Side-chain substitutions in a minibinder against an N-acetyltransferase domain protein

The binder covered a mixed surface on an N-acetyltransferase domain-containing protein from Pseudomonadota, where helices, strands and loops presented aromatic and aliphatic side chains among charged ones. All structures and binding effects described here were computed, and none was measured.

Target sequence: MNPARDGAAHGNRSDGAHMTPNTTNIDIRPATPADAPAIAAIHVASWQATYPGIMPAAFLAGLSVEKRTASWRHALDAGRPRVALAFAEGGPAGWIAYGPTRDIDKDRTWGEIEAIYLHPAHCGKGVGAALVDHACRALHDMGHEWVSLWVLFKNHRARAFYEREGFVAEDDIKTFEIEHTPIEEVRYWRALPW

Starting sequence of the 91-residue minibinder: MEKIDVKEIIELLKENGIDVEKDPRFIDGLEAYRKDPEAFDELNYFDFLKVFINIKEKYPVLKDFDFSGMFDTDFEEILKEFIKFLKKKAQ

Predicted structure:
Amino acid sequence: MNPARDGAAHGNRSDGAHMTPNTTNIDIRPATPADAPAIAAIHVASWQATYPGIMPAAFLAGLSVEKRTASWRHALDAGRPRVALAFAEGGPAGWIAYGPTRDIDKDRTWGEIEAIYLHPAHCGKGVGAALVDHACRALHDMGHEWVSLWVLFKNHRARAFYEREGFVAEDDIKTFEIEHTPIEEVRYWRALPW
Amino acid sequence: MEKIDVKEIIELLKENGIDVEKDPRFIDGLEAYRKDPEAFDELNYFDFLKVFINIKEKYPVLKDFDFSGMFDTDFEEILKEFIKFLKKKAQ
Repeated sequence: MNPARDGAAHGNRSDGAHMTPNTTNIDIRPATPADAPAIAAIHVASWQATYPGIMPAAFLAGLSVEKRTASWRHALDAGRPRVALAFAEGGPAGWIAYGPTRDIDKDRTWGEIEAIYLHPAHCGKGVGAALVDHACRALHDMGHEWVSLWVLFKNHRARAFYEREGFVAEDDIKTFEIEHTPIEEVRYWRALPW
Repeated sequence: MEKIDVKEIIELLKENGIDVEKDPRFIDGLEAYRKDPEAFDELNYFDFLKVFINIKEKYPVLKDFDFSGMFDTDFEEILKEFIKFLKKKAQ
């Protein structure tokens, strides 16, 4: 038998081949209750930057980092949802919340990305893609085959991002109201082929 | 009817044929409010509303109740109205 081997590929590892999509500048770890202030600050800043003209002005103006911190501490203490926090350039850059699907029309093979928010200073630098990859790997490790998420219909930047990440939009739009303002959401989905 | 009793809400839902034990995020939202009403903010309410909409789709008995108009009214008052609604349906 000729176990050919092999080994010519080893010489290439000394070059810039480490420029694969996996970046060493973004560190992602599970969040703890001590991370609640950073998560809350990103959450409030992201909503107030993203949703003017989509959500009611009074709703956005009422957001408080102090209240959001206390709320995130309670959620992180409960361990539900799962939350991962990304660090880049020495600071918190974004987070993602995920878990089993909450949608009544999906079975146990479906996971869900419940939220993803980036610090405005870290948009467009690969942090979002790294967080999505982290959540999708975690959901696959939990036994899910599919993932879905809901995004505001008018949040065109987020929709474009999800489409680039391989998500596909459903045709249906779900509508509800906040302060007499109709809010439209669309569901996106993707396979978890890991 | 002065304090919100999460157990009362769960029992009233059960009396109306609604088993929220299969929807733990609904219970989690009610408990988050009960444990710390001062920490219950606009984003907690947004998440609760989305969970409630899913429950309404599953349980038509709830179709006539609406949480969506309540930012002019604090969350505790809307929960009191929900309790009254459930008691009326349960009789």

Binder helix 3 supplied most of the modelled interface, with further contacts from helix 2 and nearby loops. In each round, a variant of the binder was compared with the reference, the best design up to that point, and its substitutions were carried forward only if it was favored.

The first round introduced N44E in helix 3, where the asparagine hydrogen-bonded to target R68 and S71. Predicted affinity was essentially unchanged, and N44 stayed. The glutamate kept a hydrogen bond to S71 and formed a salt bridge with R68, apparently exchanging one adequate polar arrangement for another.

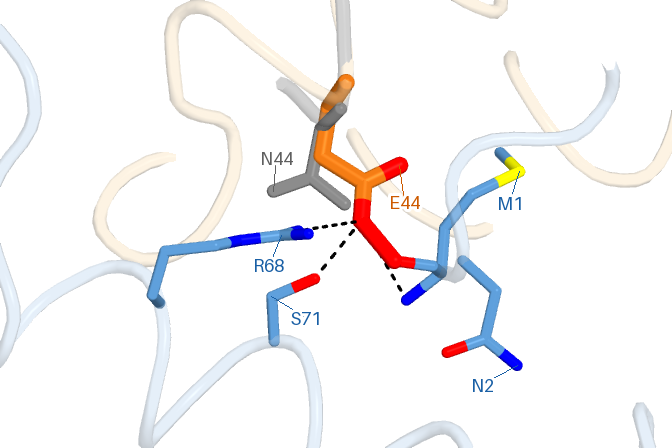
N44E with target R68 and S71, showing the old side chain in gray, the new one in orange and target residues in blue. Throughout, dashed lines are the polar contacts of just the one model drawn; the text goes by what most predictions agree on, which may be fewer bonds.

In round 2, V51M replaced a helix 3 valine that had no persistent contact with the target. The calculation favored the variant, which became the reference. The methionine just reached target R102. Its longer, flexible side chain may have added some packing, although so light a contact is only a partial explanation.

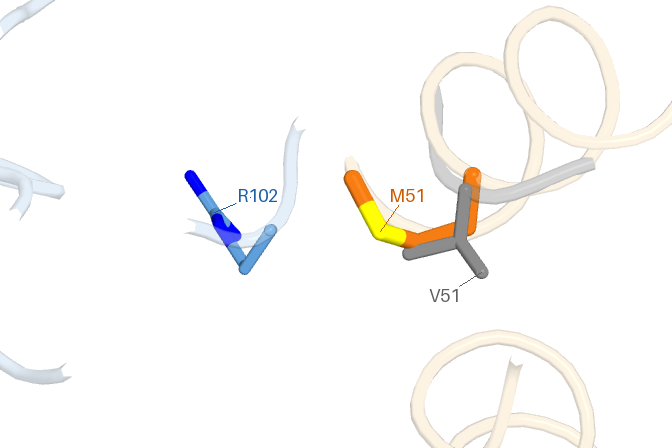
V51M shown with target R102.

Round 3 tested D36Q, at a loop aspartate that lay against target H74 and hydrogen-bonded to it. Predicted affinity was lower. The glutamine lost H74 and only grazed target A70, while binder L43 lost contact with target F59. The short carboxylate probably matched the position of the histidine better than a longer, neutral amide.

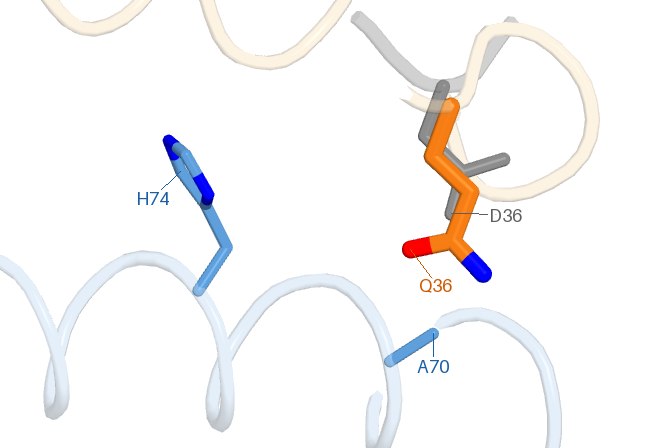
D36Q shown with target A70 and H74.

Round 4 made L49P in helix 3, where the leucine rested against target F176. The substitution was strongly disfavored by the calculation, and the binder could no longer be placed reliably on the target. Proline lacks the backbone hydrogen needed for helical hydrogen bonding, so it likely distorted the main interface helix as well as removing a hydrophobic contact.

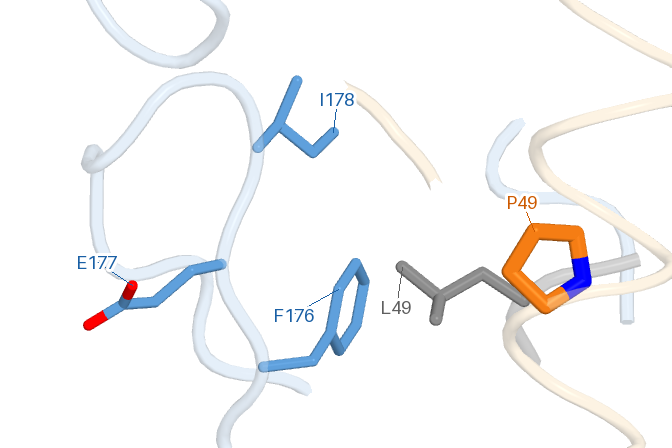
L49P shown with target F176, E177 and I178.

In round 5, E42D shortened a helix 3 glutamate that lay across target F59 and G62. Predicted affinity was much lower. The aspartate still touched F59 but no longer reached G62. Because the charge was conserved, side-chain length or the weaker helix preference of aspartate may have mattered; the lost contact alone hardly explained so large an effect.

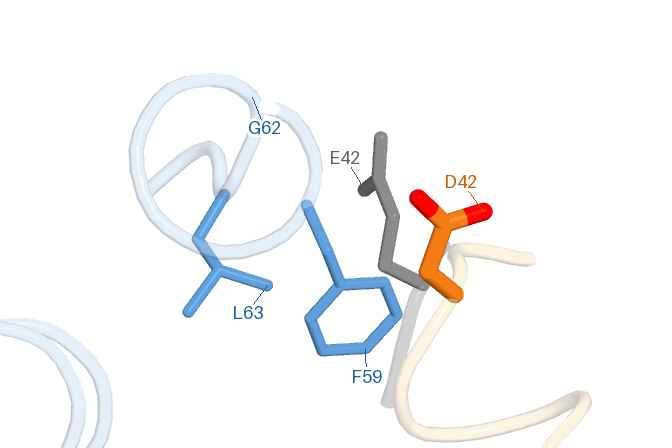
E42D shown with target F59, G62 and L63.

Round 6 combined R25L, D41N and L43Q. In helix 2, R25 formed a salt bridge with target E114 while lying near target R80 and R102. Loop residue D41 touched target K67 and paired with target R68, and L43 of helix 3 sat among target H43, W47, F59, L63 and R68. The calculation heavily disfavored this variant and gave no dependable binding geometry. Removing the salt-bridging charges and putting an amide into a largely hydrophobic pocket could each have contributed.

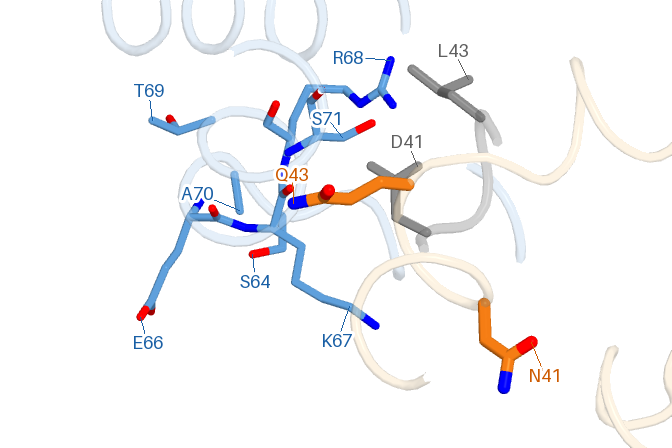
L43Q and D41N, overlaid on the earlier design's pose, with target K67, R68 and neighboring residues.

Round 7 changed the same pocket leucine alone, through L43F. Predicted affinity stayed about level, and the leucine was retained. The phenylalanine gained target V44 but lost target F59; nearby, binder E42 gained target L63 and binder N44 lost its hydrogen bond to target R68. The pocket seemed to accept a larger hydrophobic group, with gains and losses roughly cancelling.

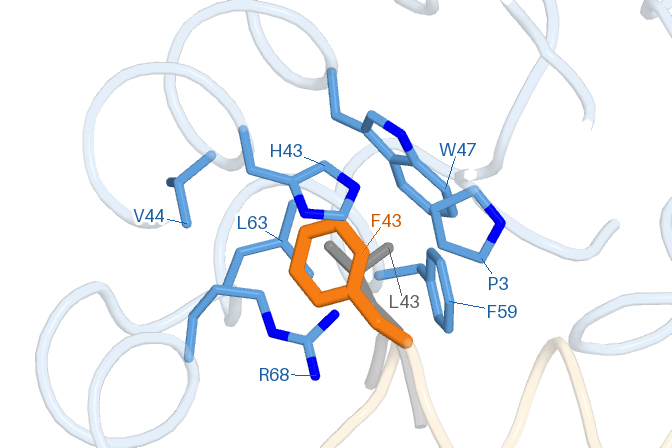
L43F shown with target H43, W47, F59, L63 and R68.

Round 8 placed L49I, M51L and E57K in helix 3. The old residues, respectively, rested on target F176, brushed target R102 and formed a salt bridge with target K174. The set was disfavored by the calculation. Contact with F176 became marginal, contact with R102 disappeared, and the new lysine lay near K174. Charge repulsion was a plausible cause but could not be separated from the poorer packing.

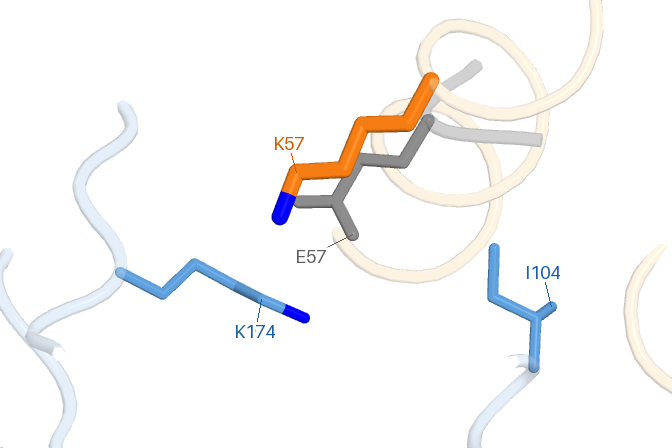
E57K shown with target I104 and K174.

In round 9, K58L replaced a helix 3 lysine that leaned on target I104. The result was lower predicted affinity. The leucine still met I104, and binder I55 now touched it too, so the contacts did not explain the decline.

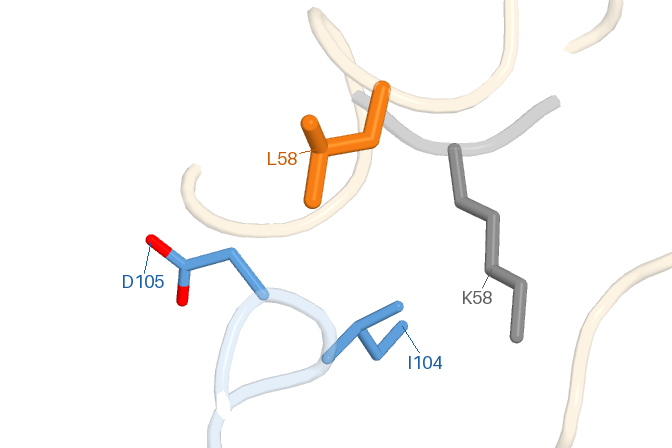
K58L shown with target I104 and D105.

Round 10 tested F40W, at a loop phenylalanine in glancing contact with target K67. The calculation disfavored it. The tryptophan made the same faint contact, leaving the cause unclear, though its larger ring may have fitted the binder's own loop less well.

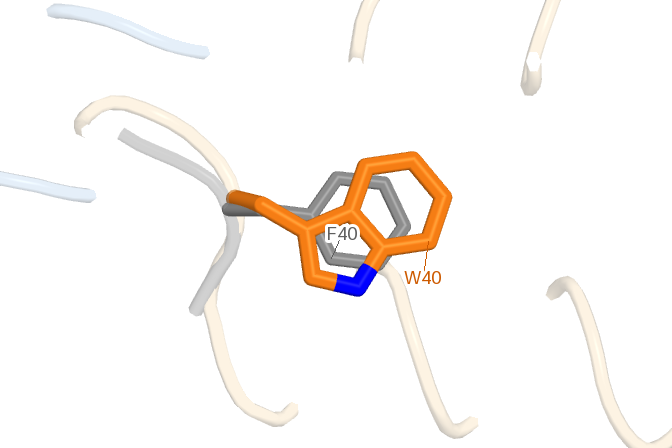
F40W, with no target residue close enough to be drawn.

Round 11 introduced A32L in helix 2, where the alanine had no lasting target contact. Predicted affinity was higher, and L32 joined M51 in the reference. The leucine lay against target H74, and binder R25 gained contact with target P81. The larger side chain probably bridged a gap to the histidine ring that alanine was too short to span.

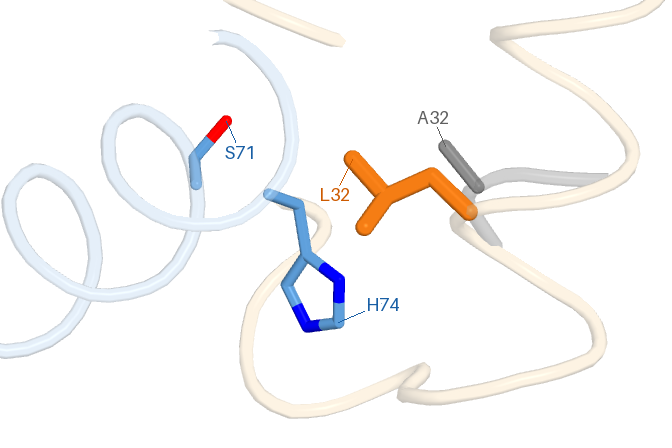
A32L shown with target S71 and H74.

Round 12 combined I53L, N54H and F71W. In helix 3, I53 touched target F176 and N54 hydrogen-bonded to target K174, while loop residue F71 contacted target F59, I178 and E179. This variant had lower predicted affinity. The leucine only skimmed F176, the histidine turned to target D103, I104 and the backbone of R102, and the tryptophan lay on target E177 and I178. Binder F46 gained target F59, but binder D36 lost its packing against target H74. The new contacts apparently did not repay those given up, and no single substitution could be blamed.

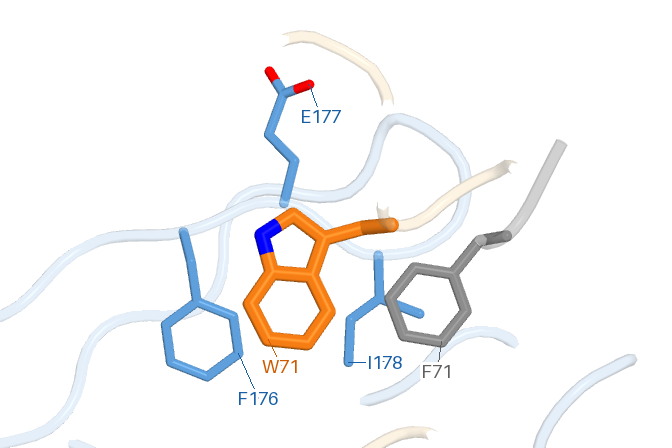
F71W with target F176, E177 and I178, the old binder overlaid on the new pose.

Round 13 brought together D23L, Y45K and K58H. Loop residue D23 lightly contacted target R102 and I104; in helix 3, Y45 had no stable target partner and K58 rested on I104. The calculation favored the combination, and all three entered the reference. L23 grazed I104, K45 made no lasting contact, and H58 stayed against I104. Binder N54 moved its hydrogen bond from target K174 to the I104 backbone, and binder F71 lost target E179. A better fit around the I104 loop may have been responsible, but the individual contributions remained unresolved.

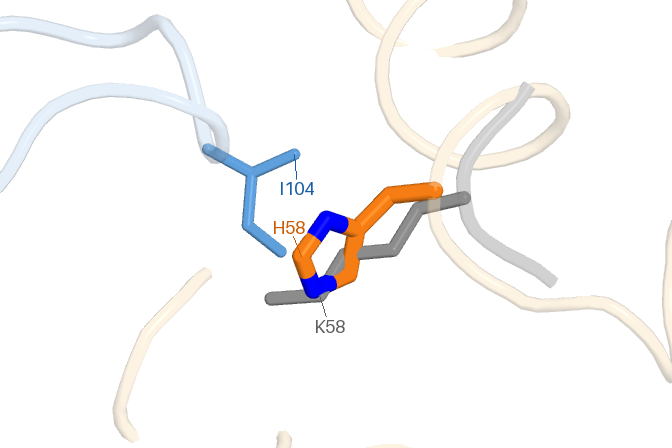
K58H shown with target I104.

In round 14, D72K reversed the charge of a loop aspartate that contacted target I178 and E179 and hydrogen-bonded to the E179 backbone. Predicted affinity was similar, so D72 remained. The lysine only brushed target H180, while binder I55 gained target I104. A positive charge near this acidic stretch of the target may have offset the lost contacts.

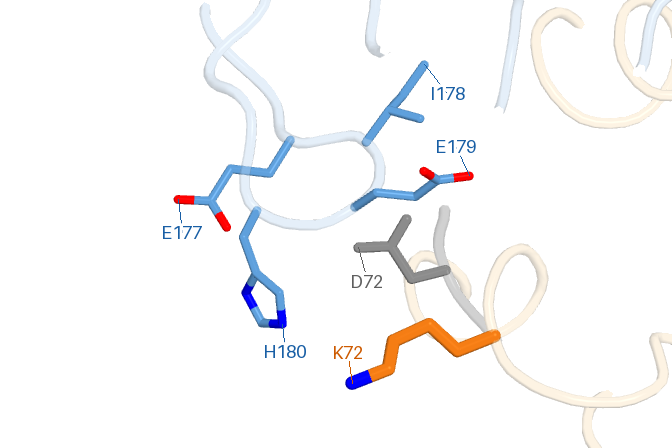
D72K shown with target E177, I178, E179 and H180.

Round 15 tested D36P, L43I and M51Q. Beforehand, D36 hydrogen-bonded to target H74, L43 filled the pocket lined by target W47 and F59, and M51 just reached target R102. Predicted affinity was lower than for the reference. Neither the proline nor the glutamine held a target contact, and the isoleucine stayed in the pocket but lost F59. Any of these losses could have contributed, and the loss at H74 echoed that seen with D36Q.

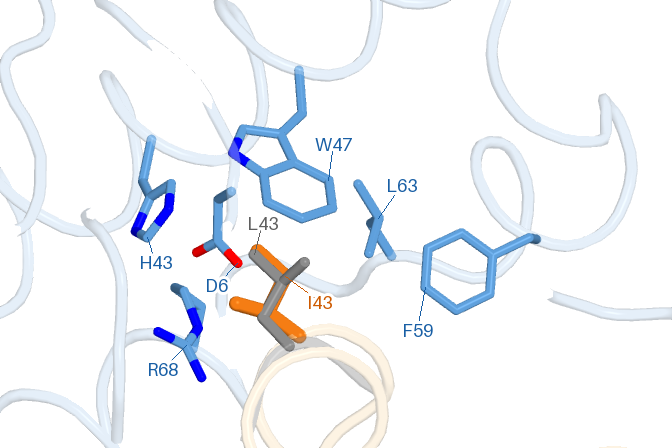
L43I shown with target H43, W47, F59, L63 and R68.

Round 16 combined D41H, N44H and F71Y. D41 touched target K67 and paired with target R68, N44 hydrogen-bonded to target R68 and S71, and F71 now lay on target F176 and I178. The variant was strongly disfavored by the calculation. The binder shifted: H41 had no stable partner, H44 only grazed target S71 and A75, and Y71 moved to target H180. Binder A39 traded target A70 for S71, and binder E42 traded target F59 for K67. Losing the polar links to R68 plausibly let the binder slip.

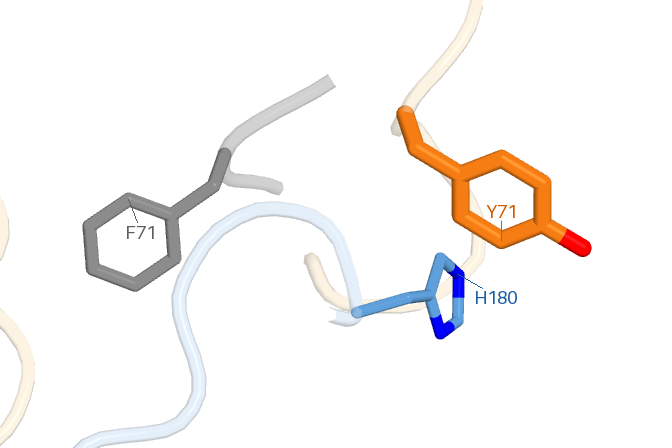
F71Y with target H180, the old binder overlaid on the new pose.

Round 17 applied F71Y alone to the phenylalanine resting on target F176 and I178. The calculation showed no clear preference, and F71 was kept. The tyrosine contacted target I178 and E179, suggesting that the site had room for a hydroxyl. The large decline in round 16 therefore probably arose from one or both histidines, or from their combination with the tyrosine.

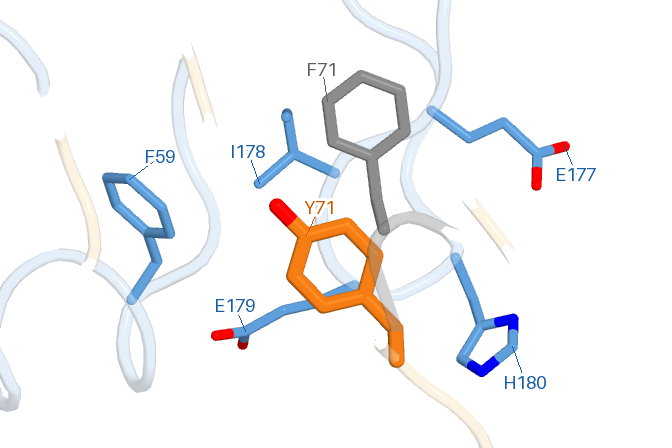
F71Y with target F59, I178, E179 and H180, the old binder overlaid on the new pose.

The best design overall was the reference from round 13, carrying D23L, A32L, Y45K, V51M and K58H. Its predicted affinity was much higher than that of the starting design, and its interface was modelled with confidence.

Final sequence: MEKIDVKEIIELLKENGIDVEKLPRFIDGLELYRKDPEAFDELNKFDFLKMFINIKEHYPVLKDFDFSGMFDTDFEEILKEFIKFLKKKAQ

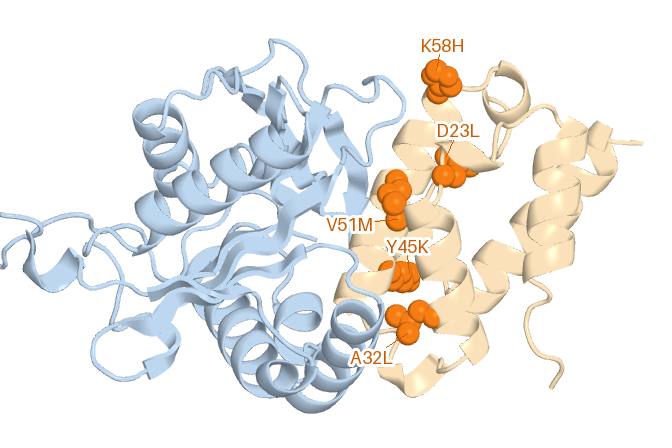
The whole final complex, with the target in pale blue, the binder in pale orange and side chains that differ from the start as orange spheres.

Taken together, the predictions favored a binder with a hydrophobic center on an intact helix 3. Leucine or phenylalanine at position 43 suited the pocket around target W47 and L63, and phenylalanine or tyrosine at position 71 suited target I178. Binder F46, never varied, spanned target W47, F59, F176 and I178. Longer nonpolar side chains were favored where short ones did not reach the target, namely leucine at position 32 against target H74 and methionine at position 51 near target R102. Binder L23, K45 and H58 were supported only as a group.

Around that center, the predictions favored closely matched polar residues: aspartate at position 36 for target H74, glutamate at position 42 beside target F59, and asparagine or glutamate at position 44 for target R68 and S71. They also supported keeping the salt bridges from binder R25, D41 and E57 to target E114, R68 and K174, respectively, although these were altered only in combinations. The changes to avoid, by the calculation, were proline within helix 3, a shorter acid at position 42, glutamine at 36, tryptophan at 40 and leucine at 58. With less certainty, the same applied to a polar residue at position 43, histidines at 41 and 44, and a positive charge facing target K174.